# Shaping a minibinder against a bacterial nicotinamidase

The target is a bacterial nicotinamidase/pyrazinamidase: MTTALILIDIQNDYFPGGALPVEGSEAATQEAARLLDRWRARHLPVIHVQHLSVRPGAPFLIPGTTGADIHVDVVPLPDEIVVTKNFPNSFRDTPLLERLRAVDADSLVIAGMMTHMCIDSTVRAAFDLGFRCVLAQDACATRNLRLDGADVPAAQVHTAFVAALNGLFAEARLTAAILADA

The starting binder has 71 residues: MMTEAELRKLFKKANPNYTEEEAKRYFKLYDVIYKKQKARGLSESEISAVAEKVLTDLQKIEFYLNYFGLN

Predicted complex (target, then binder):
């Protein structure tokens, strides 16, 4: 039984110059890269998840574009698993569960983008499938949301979604704390 | 490390009419990529594969030049 690192949707469109820049994507990706370096050094399982928007007229993460590429700061190695997905839940219609079982993973460390969307969906699905989840809270980022003329700043969106996941679905931890235990 | 000649072949694929001013920036981009990936423990062949993926595609070059502030 082992702990797999899951890096979700750390893709160029979420960075400055991309189609949907996410506040804090750079800082979060630096923390994700620290986790990645540690998992590689320890020969622990790493799975990269790449979102591809396949609906007609999609404005970002379009297959074949630079925006859909995994960012160079967390580039997959040739022998590392890359799972492509078309829905926020990384398990939906993907081999992610099969891949995790093949490496005998019963617990996950989860990082990436966006906190309110693919991170939220995937953590909840992983919990329902019986995984113990640690959410690397400072290795996740999200954007402002708007509802009925009310803007919710990205920092508040992030805090609310991490708080909602923390406890039952995952243990939210800072990357430094995760690295101290690993 | 890839040689200058090898890198210029990649630049030519990305931008057939690149100028020497553009080449200077593309070399700086390679150096940034190399140093980052080397620090992460990638082998020389793995680093070359990453560099090849980026430096043969002008859109990727322009994205990372802007991102790393090399314009």

The site centres on the target's loop residues from Asp69 to Pro78, flanked by Asn12, Phe15 to Gly18, Glu26 and Thr66 on one side and a helix bearing Asp37 and Arg40 on the other. The binder meets it with its second, third and fourth helices. All structures and outcomes here are computed predictions, and real binding may differ. Each trial mutates the parent, the best binder so far.

## The aromatic face and its surroundings

Trial 1 combines Leu42Gln and Phe63Ala. Leu42, in a loop, grazes the target's Arg40 and Leu77, while Phe63, on helix 4, rests against the target's Asn12, Gly17 and Thr66. The variant is predicted to bind far more weakly, with no reliable placement on the target. Losing the ring's broad surface is a plausible cause, though Leu42Gln may contribute.

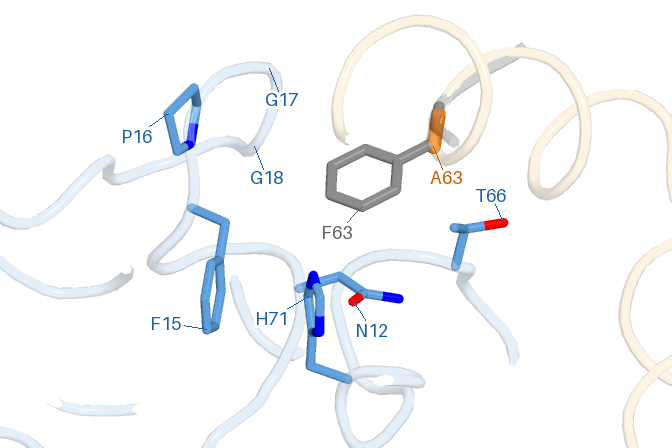
Phe63Ala overlaid on the parent's pose near target Asn12, Gly17 and Thr66, with the old side chain gray, the new one orange and target residues blue. Here and below, any dashes link polar atoms that lie close in one sampled model; the text counts only contacts that most of the models share.

Trial 2 makes Lys36Tyr and Tyr67Phe. Lys36, on helix 2, forms a salt bridge with target Asp73. Tyr67, on helix 4, lies against target Phe15, Pro16, Glu26 and His71 and hydrogen-bonds to Glu26. The modelled interaction gets much weaker and loses its defined pose. Both a positive charge and a hydroxyl are gone, and either could matter.

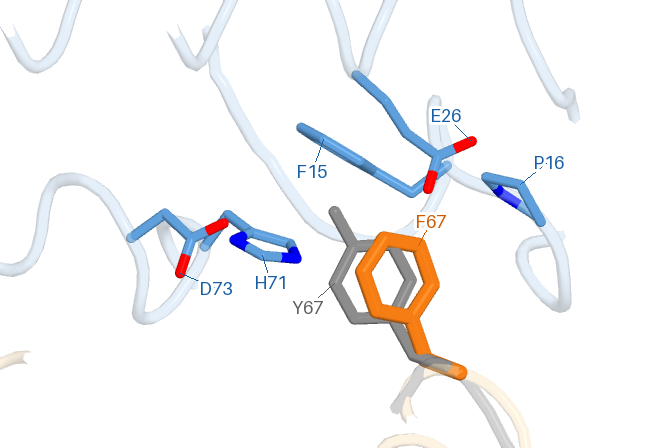
Tyr67Phe overlaid on the parent's pose, with target Phe15, Pro16, Glu26 and His71.

Trial 3 pairs Tyr67Phe with Leu42Phe, at the loop position skirting target Arg40 and Leu77. Predicted binding again falls sharply, leaving no dependable complex. The shared mutation suggests that a purely nonpolar ring suits position 67 poorly, although it is never tested alone.

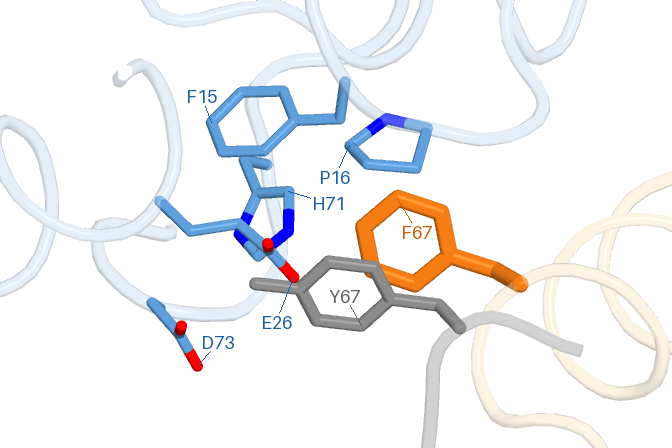
Tyr67Phe beside target Phe15, Pro16, Glu26 and His71.

Trial 4 introduces Gln59Asn on helix 4, where the glutamine only brushes target Thr66. This variant is predicted to bind more tightly and becomes the parent. The shorter amide makes the same glancing contact, so the contacts do not explain the gain.

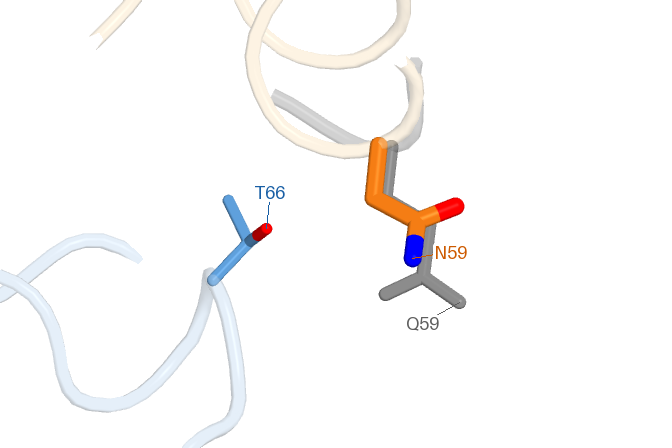
Gln59Asn next to target Thr66.

Trial 5 brings together Gln37Trp, Asn59Ser, Phe63Asn and Tyr64His. Gln37, on helix 2, hydrogen-bonds to the backbone of target Val72, and Asn59 and Phe63 adjoin target Thr66. Tyr64, on helix 4, packs against target His71 and Val72 and hydrogen-bonds to Asn12 and the Val72 backbone. The modelled interaction becomes far weaker, with no trustworthy pose. Shrinking two neighbouring aromatics probably costs packing, but the mutations cannot be separated.

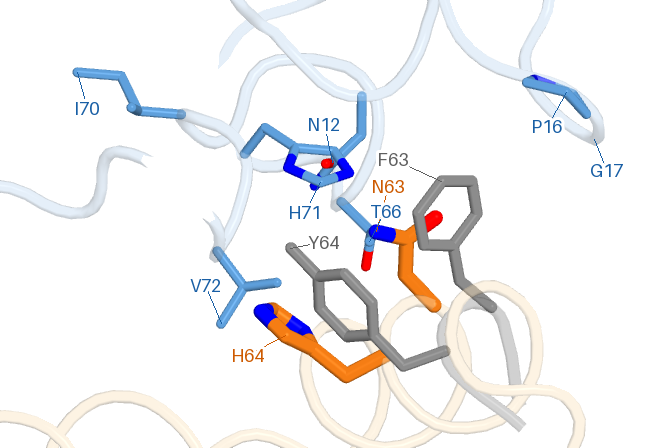
Phe63Asn and Tyr64His among target Asn12, Gly17, Thr66, His71 and Val72.

## Along the fourth helix

Trial 6 tests Asn59Glu at the residue grazing target Thr66. Predicted binding is about the same, and the parent stays. Glutamate reaches far enough to pack against Thr66 and hydrogen-bond to it. Such a bond may do little more than replace bonds to water.

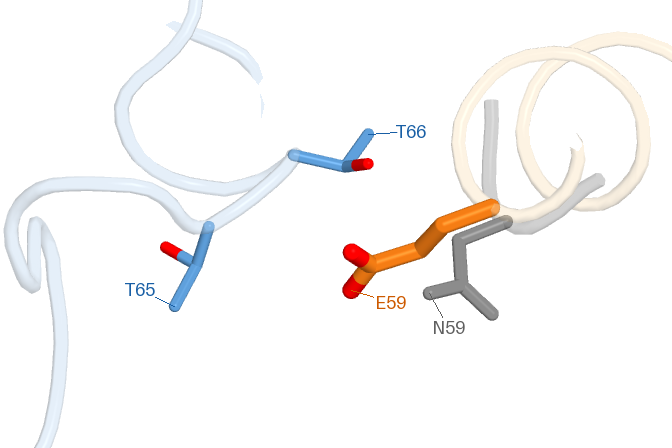
Asn59Glu with target Thr65 and Thr66.

Trial 7 makes Leu58Lys, at a position with no lasting target contact. The modelled interaction is essentially unchanged, and the mutation is not kept. Lysine does not engage the target either, which probably explains the tolerance.

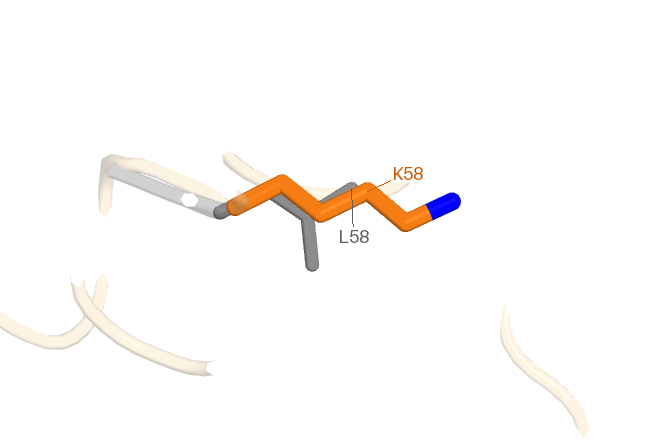
Leu58Lys, with no target residue near enough to draw.

Trial 8 applies Phe68Tyr to a ring that leans on target Val72. The variant is predicted to bind about as tightly as the parent, which is retained. Tyrosine hydrogen-bonds to target Asp73, while the binder's Lys36 loses its salt bridge to that residue. One polar interaction seems to have been traded for another.

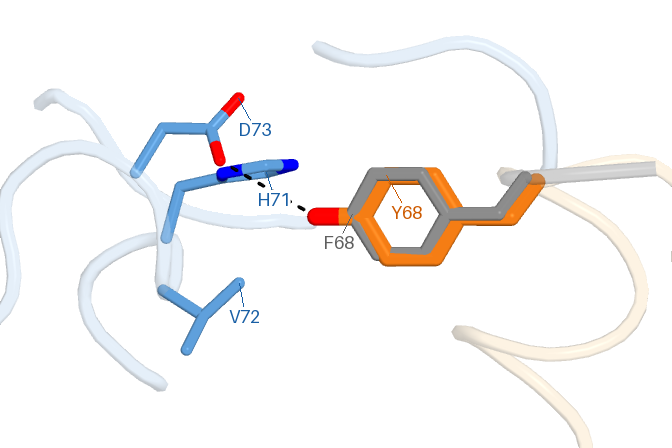
Phe68Tyr near target His71, Val72 and Asp73.

Trial 9 combines Lys36Ile, Phe63Tyr, Tyr64Phe and Asn66Asp. Lys36 pairs with target Asp73, Phe63 covers target Gly17, Tyr64 bonds to target Asn12 and Val72, and Asn66 lightly touches target Gly17. Predicted binding is much weaker, and no pose is credible. Both rings remain aromatic, so the lost charge or relocated hydroxyl may be responsible, as may the new acid.

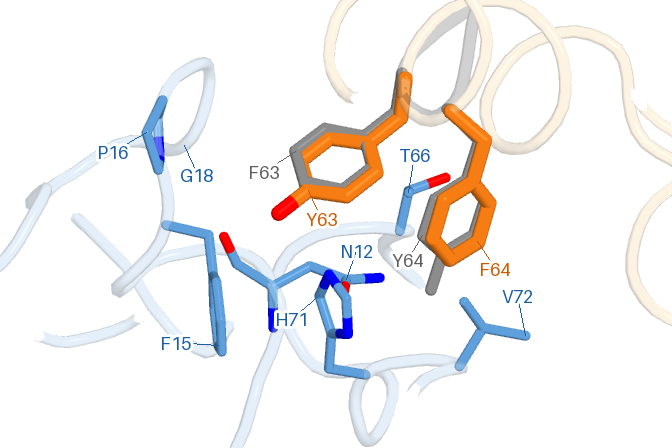
Phe63Tyr and Tyr64Phe overlaid on the parent's pose, with target Asn12, Thr66, His71 and Val72.

## Around the target's acidic residues

Trial 10 makes Arg40Lys and Phe68Met. The binder's Arg40, on helix 2, lies against target Asp37 and Asp73, forming a salt bridge with Asp37, and Phe68 contacts target Val72. The modelled interaction weakens greatly and has no settled pose. Lysine keeps the charge but lacks arginine's flat, multiply bonding tip. That difference, or the missing ring at 68, could account for the result.

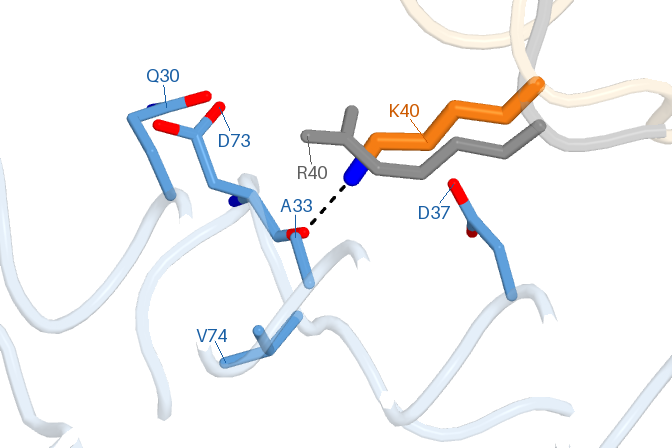
Arg40Lys facing target Ala33, Asp37 and Asp73.

Trial 11 joins Glu46Ser and Tyr64Glu. Glu46, on helix 3, rests on target Leu77, and Tyr64 spans target Asn12, His71 and Val72. The variant is predicted to bind far more weakly and cannot be placed with confidence. Glutamate would replace a closely packed ring with a charge that is costly to bury, while serine may fall short of Leu77.

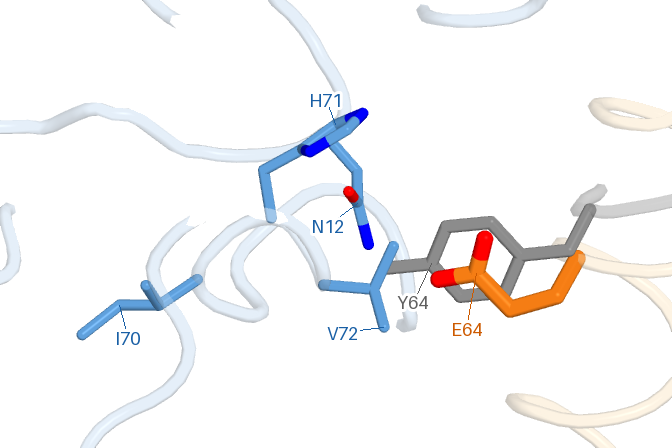
Tyr64Glu among target Asn12, Ile70, His71 and Val72.

Trial 12 tests Arg40Met with Lys60Arg. The binder's Arg40 pairs with target Asp37, while Lys60, on helix 4, touches target Thr66 and forms a salt bridge with Asp69. A large drop in predicted binding follows, with no reliable pose. Methionine cannot make a salt bridge, making it the likelier culprit, though the bulkier tip at 60 may also fit poorly.

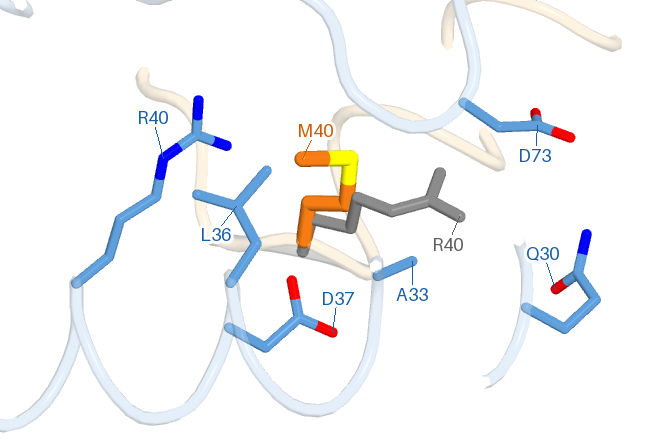
Arg40Met overlaid on the parent's pose, with target Ala33, Asp37, Arg40 and Asp73.

Trial 13 introduces Glu22Asp and Tyr67Glu. Glu22, on helix 2, has no stable target contact, whereas Tyr67 hydrogen-bonds to target Glu26 and packs on its neighbours. The modelled interaction gets stronger, and both mutations are carried forward. Asp22 stays clear of the target. Glu67 keeps tyrosine's packing partners and hydrogen-bonds to target His71, despite sitting near the like charge of Glu26. The binder's Lys36 and Phe68 gain packing on target Asp73 and His71, respectively.

The bond to Glu26 therefore appears dispensable. Position 67 may instead need some hydrogen-bonding tip, which phenylalanine lacks, although neither mutation can claim this gain alone.

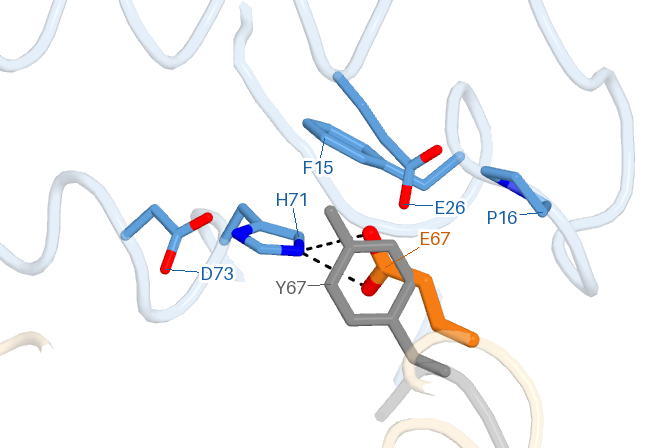
Tyr67Glu with target Phe15, Pro16, Glu26 and His71.

## Across the loop from Val72 to Pro78

Trial 14 makes Gln37Phe, replacing an amide bonded to the backbone of target Val72. The variant is predicted to bind more tightly and takes over as parent. The ring packs against target Val72 and Asp73, and the binder's Lys53 gains a hydrogen bond to the backbone of target Pro76. The binder's Leu42, Lys60 and Glu67 lose some packing, and its Arg40 approaches the target's Arg40. Covering the loop with a ring apparently outweighs these costs. Bulk is no guarantee, since tryptophan appeared here in trial 5.

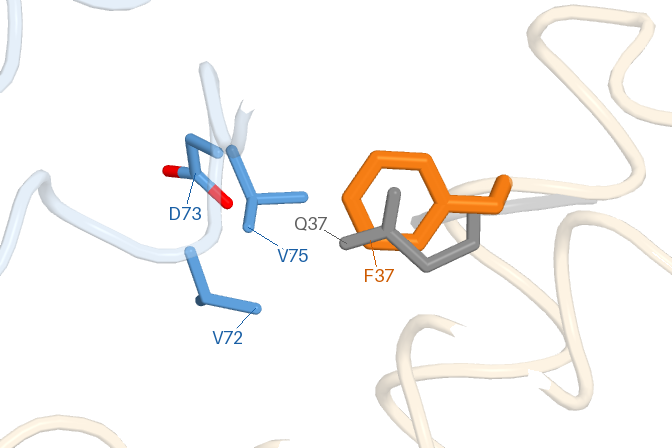
Gln37Phe against target Val72, Asp73 and Val75.

Trial 15 combines Lys53Gln, Leu58Lys, Asn59Glu and Glu67Tyr. Lys53, on helix 3, bonds to the target's Pro76 backbone, Leu58 has no steady partner, Asn59 skims target Thr66, and Glu67 bonds to target His71 close to Glu26. Predicted binding strengthens, giving a new parent with all four mutations.

Gln53 keeps the backbone bond, and Lys58 remains out of contact. Glu59 and Lys60 both pack against and hydrogen-bond to target Thr66, with Lys60 also packing on Asp69. Tyr67 recovers its original contacts, replacing a likely repulsion from target Glu26 with a hydrogen bond. The mutations at 58 and 59 were each neutral earlier, so the gain may come from the other two or from the combination.

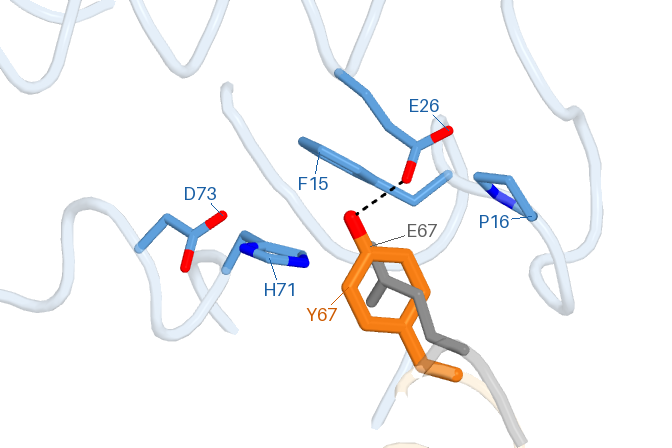
Glu67Tyr beside target Phe15, Pro16, Glu26 and His71.

Trial 16 makes Arg40His, Leu42Gln, Gln53Ile and Lys60Asp. The binder's Arg40 and Lys60 form salt bridges with target Asp37 and Asp69, Leu42 grazes target Leu77, and Gln53 bonds to the target's Pro76 backbone. The modelled interaction gets far weaker, without a convincing pose. Both salt bridges are probably lost, and Asp60 would face another acid.

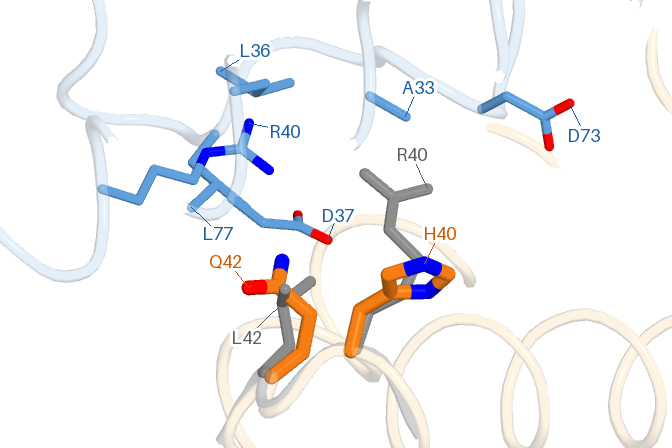
Arg40His and Leu42Gln overlaid on the parent's pose, with target Asp37, Arg40, Asp73 and Leu77.

Trial 17 isolates Gln53Ile, at the residue bonded to the target's Pro76 backbone. Predicted binding holds roughly level, and the parent stands. Isoleucine packs on target Val75 instead, while the binder's Glu59 and Lys60 lose some contact with target Thr66. Nonpolar packing seems to compensate, so this mutation alone is unlikely to explain trial 16.

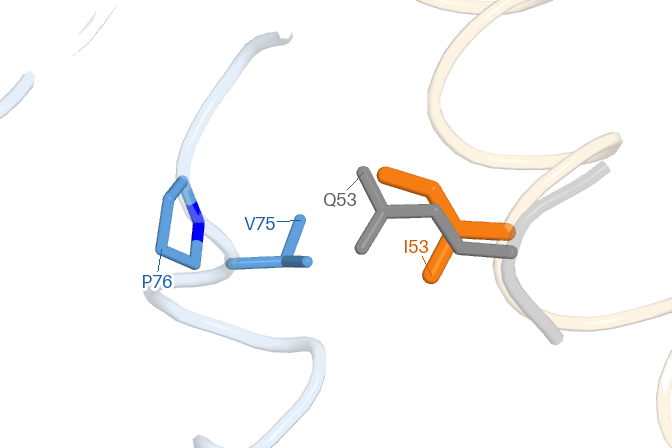
Gln53Ile near target Val75 and Pro76.

## What the target asks of a binder

The best design comes from trial 15: MMTEAELRKLFKKANPNYTEEDAKRYFKLYDVIYKKFKARGLSESEISAVAEQVLTDKEKIEFYLNYFGLN

It differs from the start by Glu22Asp, Gln37Phe, Lys53Gln, Leu58Lys and Gln59Glu. It is predicted to bind far more tightly, with a confidently modelled interface.

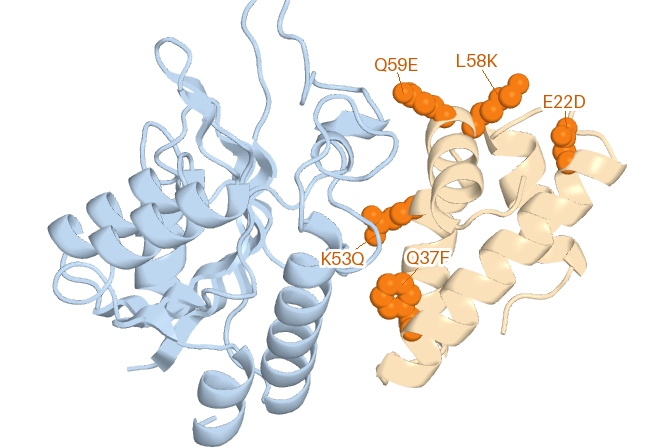
The whole final complex, with the target pale blue, the binder pale orange and side chains that differ from the start as orange spheres.

The predictions favor an aromatic core, with the binder's Phe37 on target Val72 and Asp73, Phe63 over target Gly17, and Tyr64 bridging target Asn12 and Val72. Binder position 67 appears to need a side chain that both packs and hydrogen-bonds, with tyrosine in the best design and glutamate also accommodated. Around this core, they favor positive charges, with the binder's Lys36, Arg40 and Lys60 meeting target Asp73, Asp37 and Asp69, respectively. Helix 3 adds packing along target Val72 to Pro78.

There is more freedom at binder positions 53 (lysine, glutamine or isoleucine), 58 (leucine or lysine) and 59 (asparagine or glutamate). The predictions argue against phenylalanine at 67 and against replacing the binder's Lys36, Arg40, Lys60, Phe63 or Tyr64, though all these warnings rest on mutations made in combination.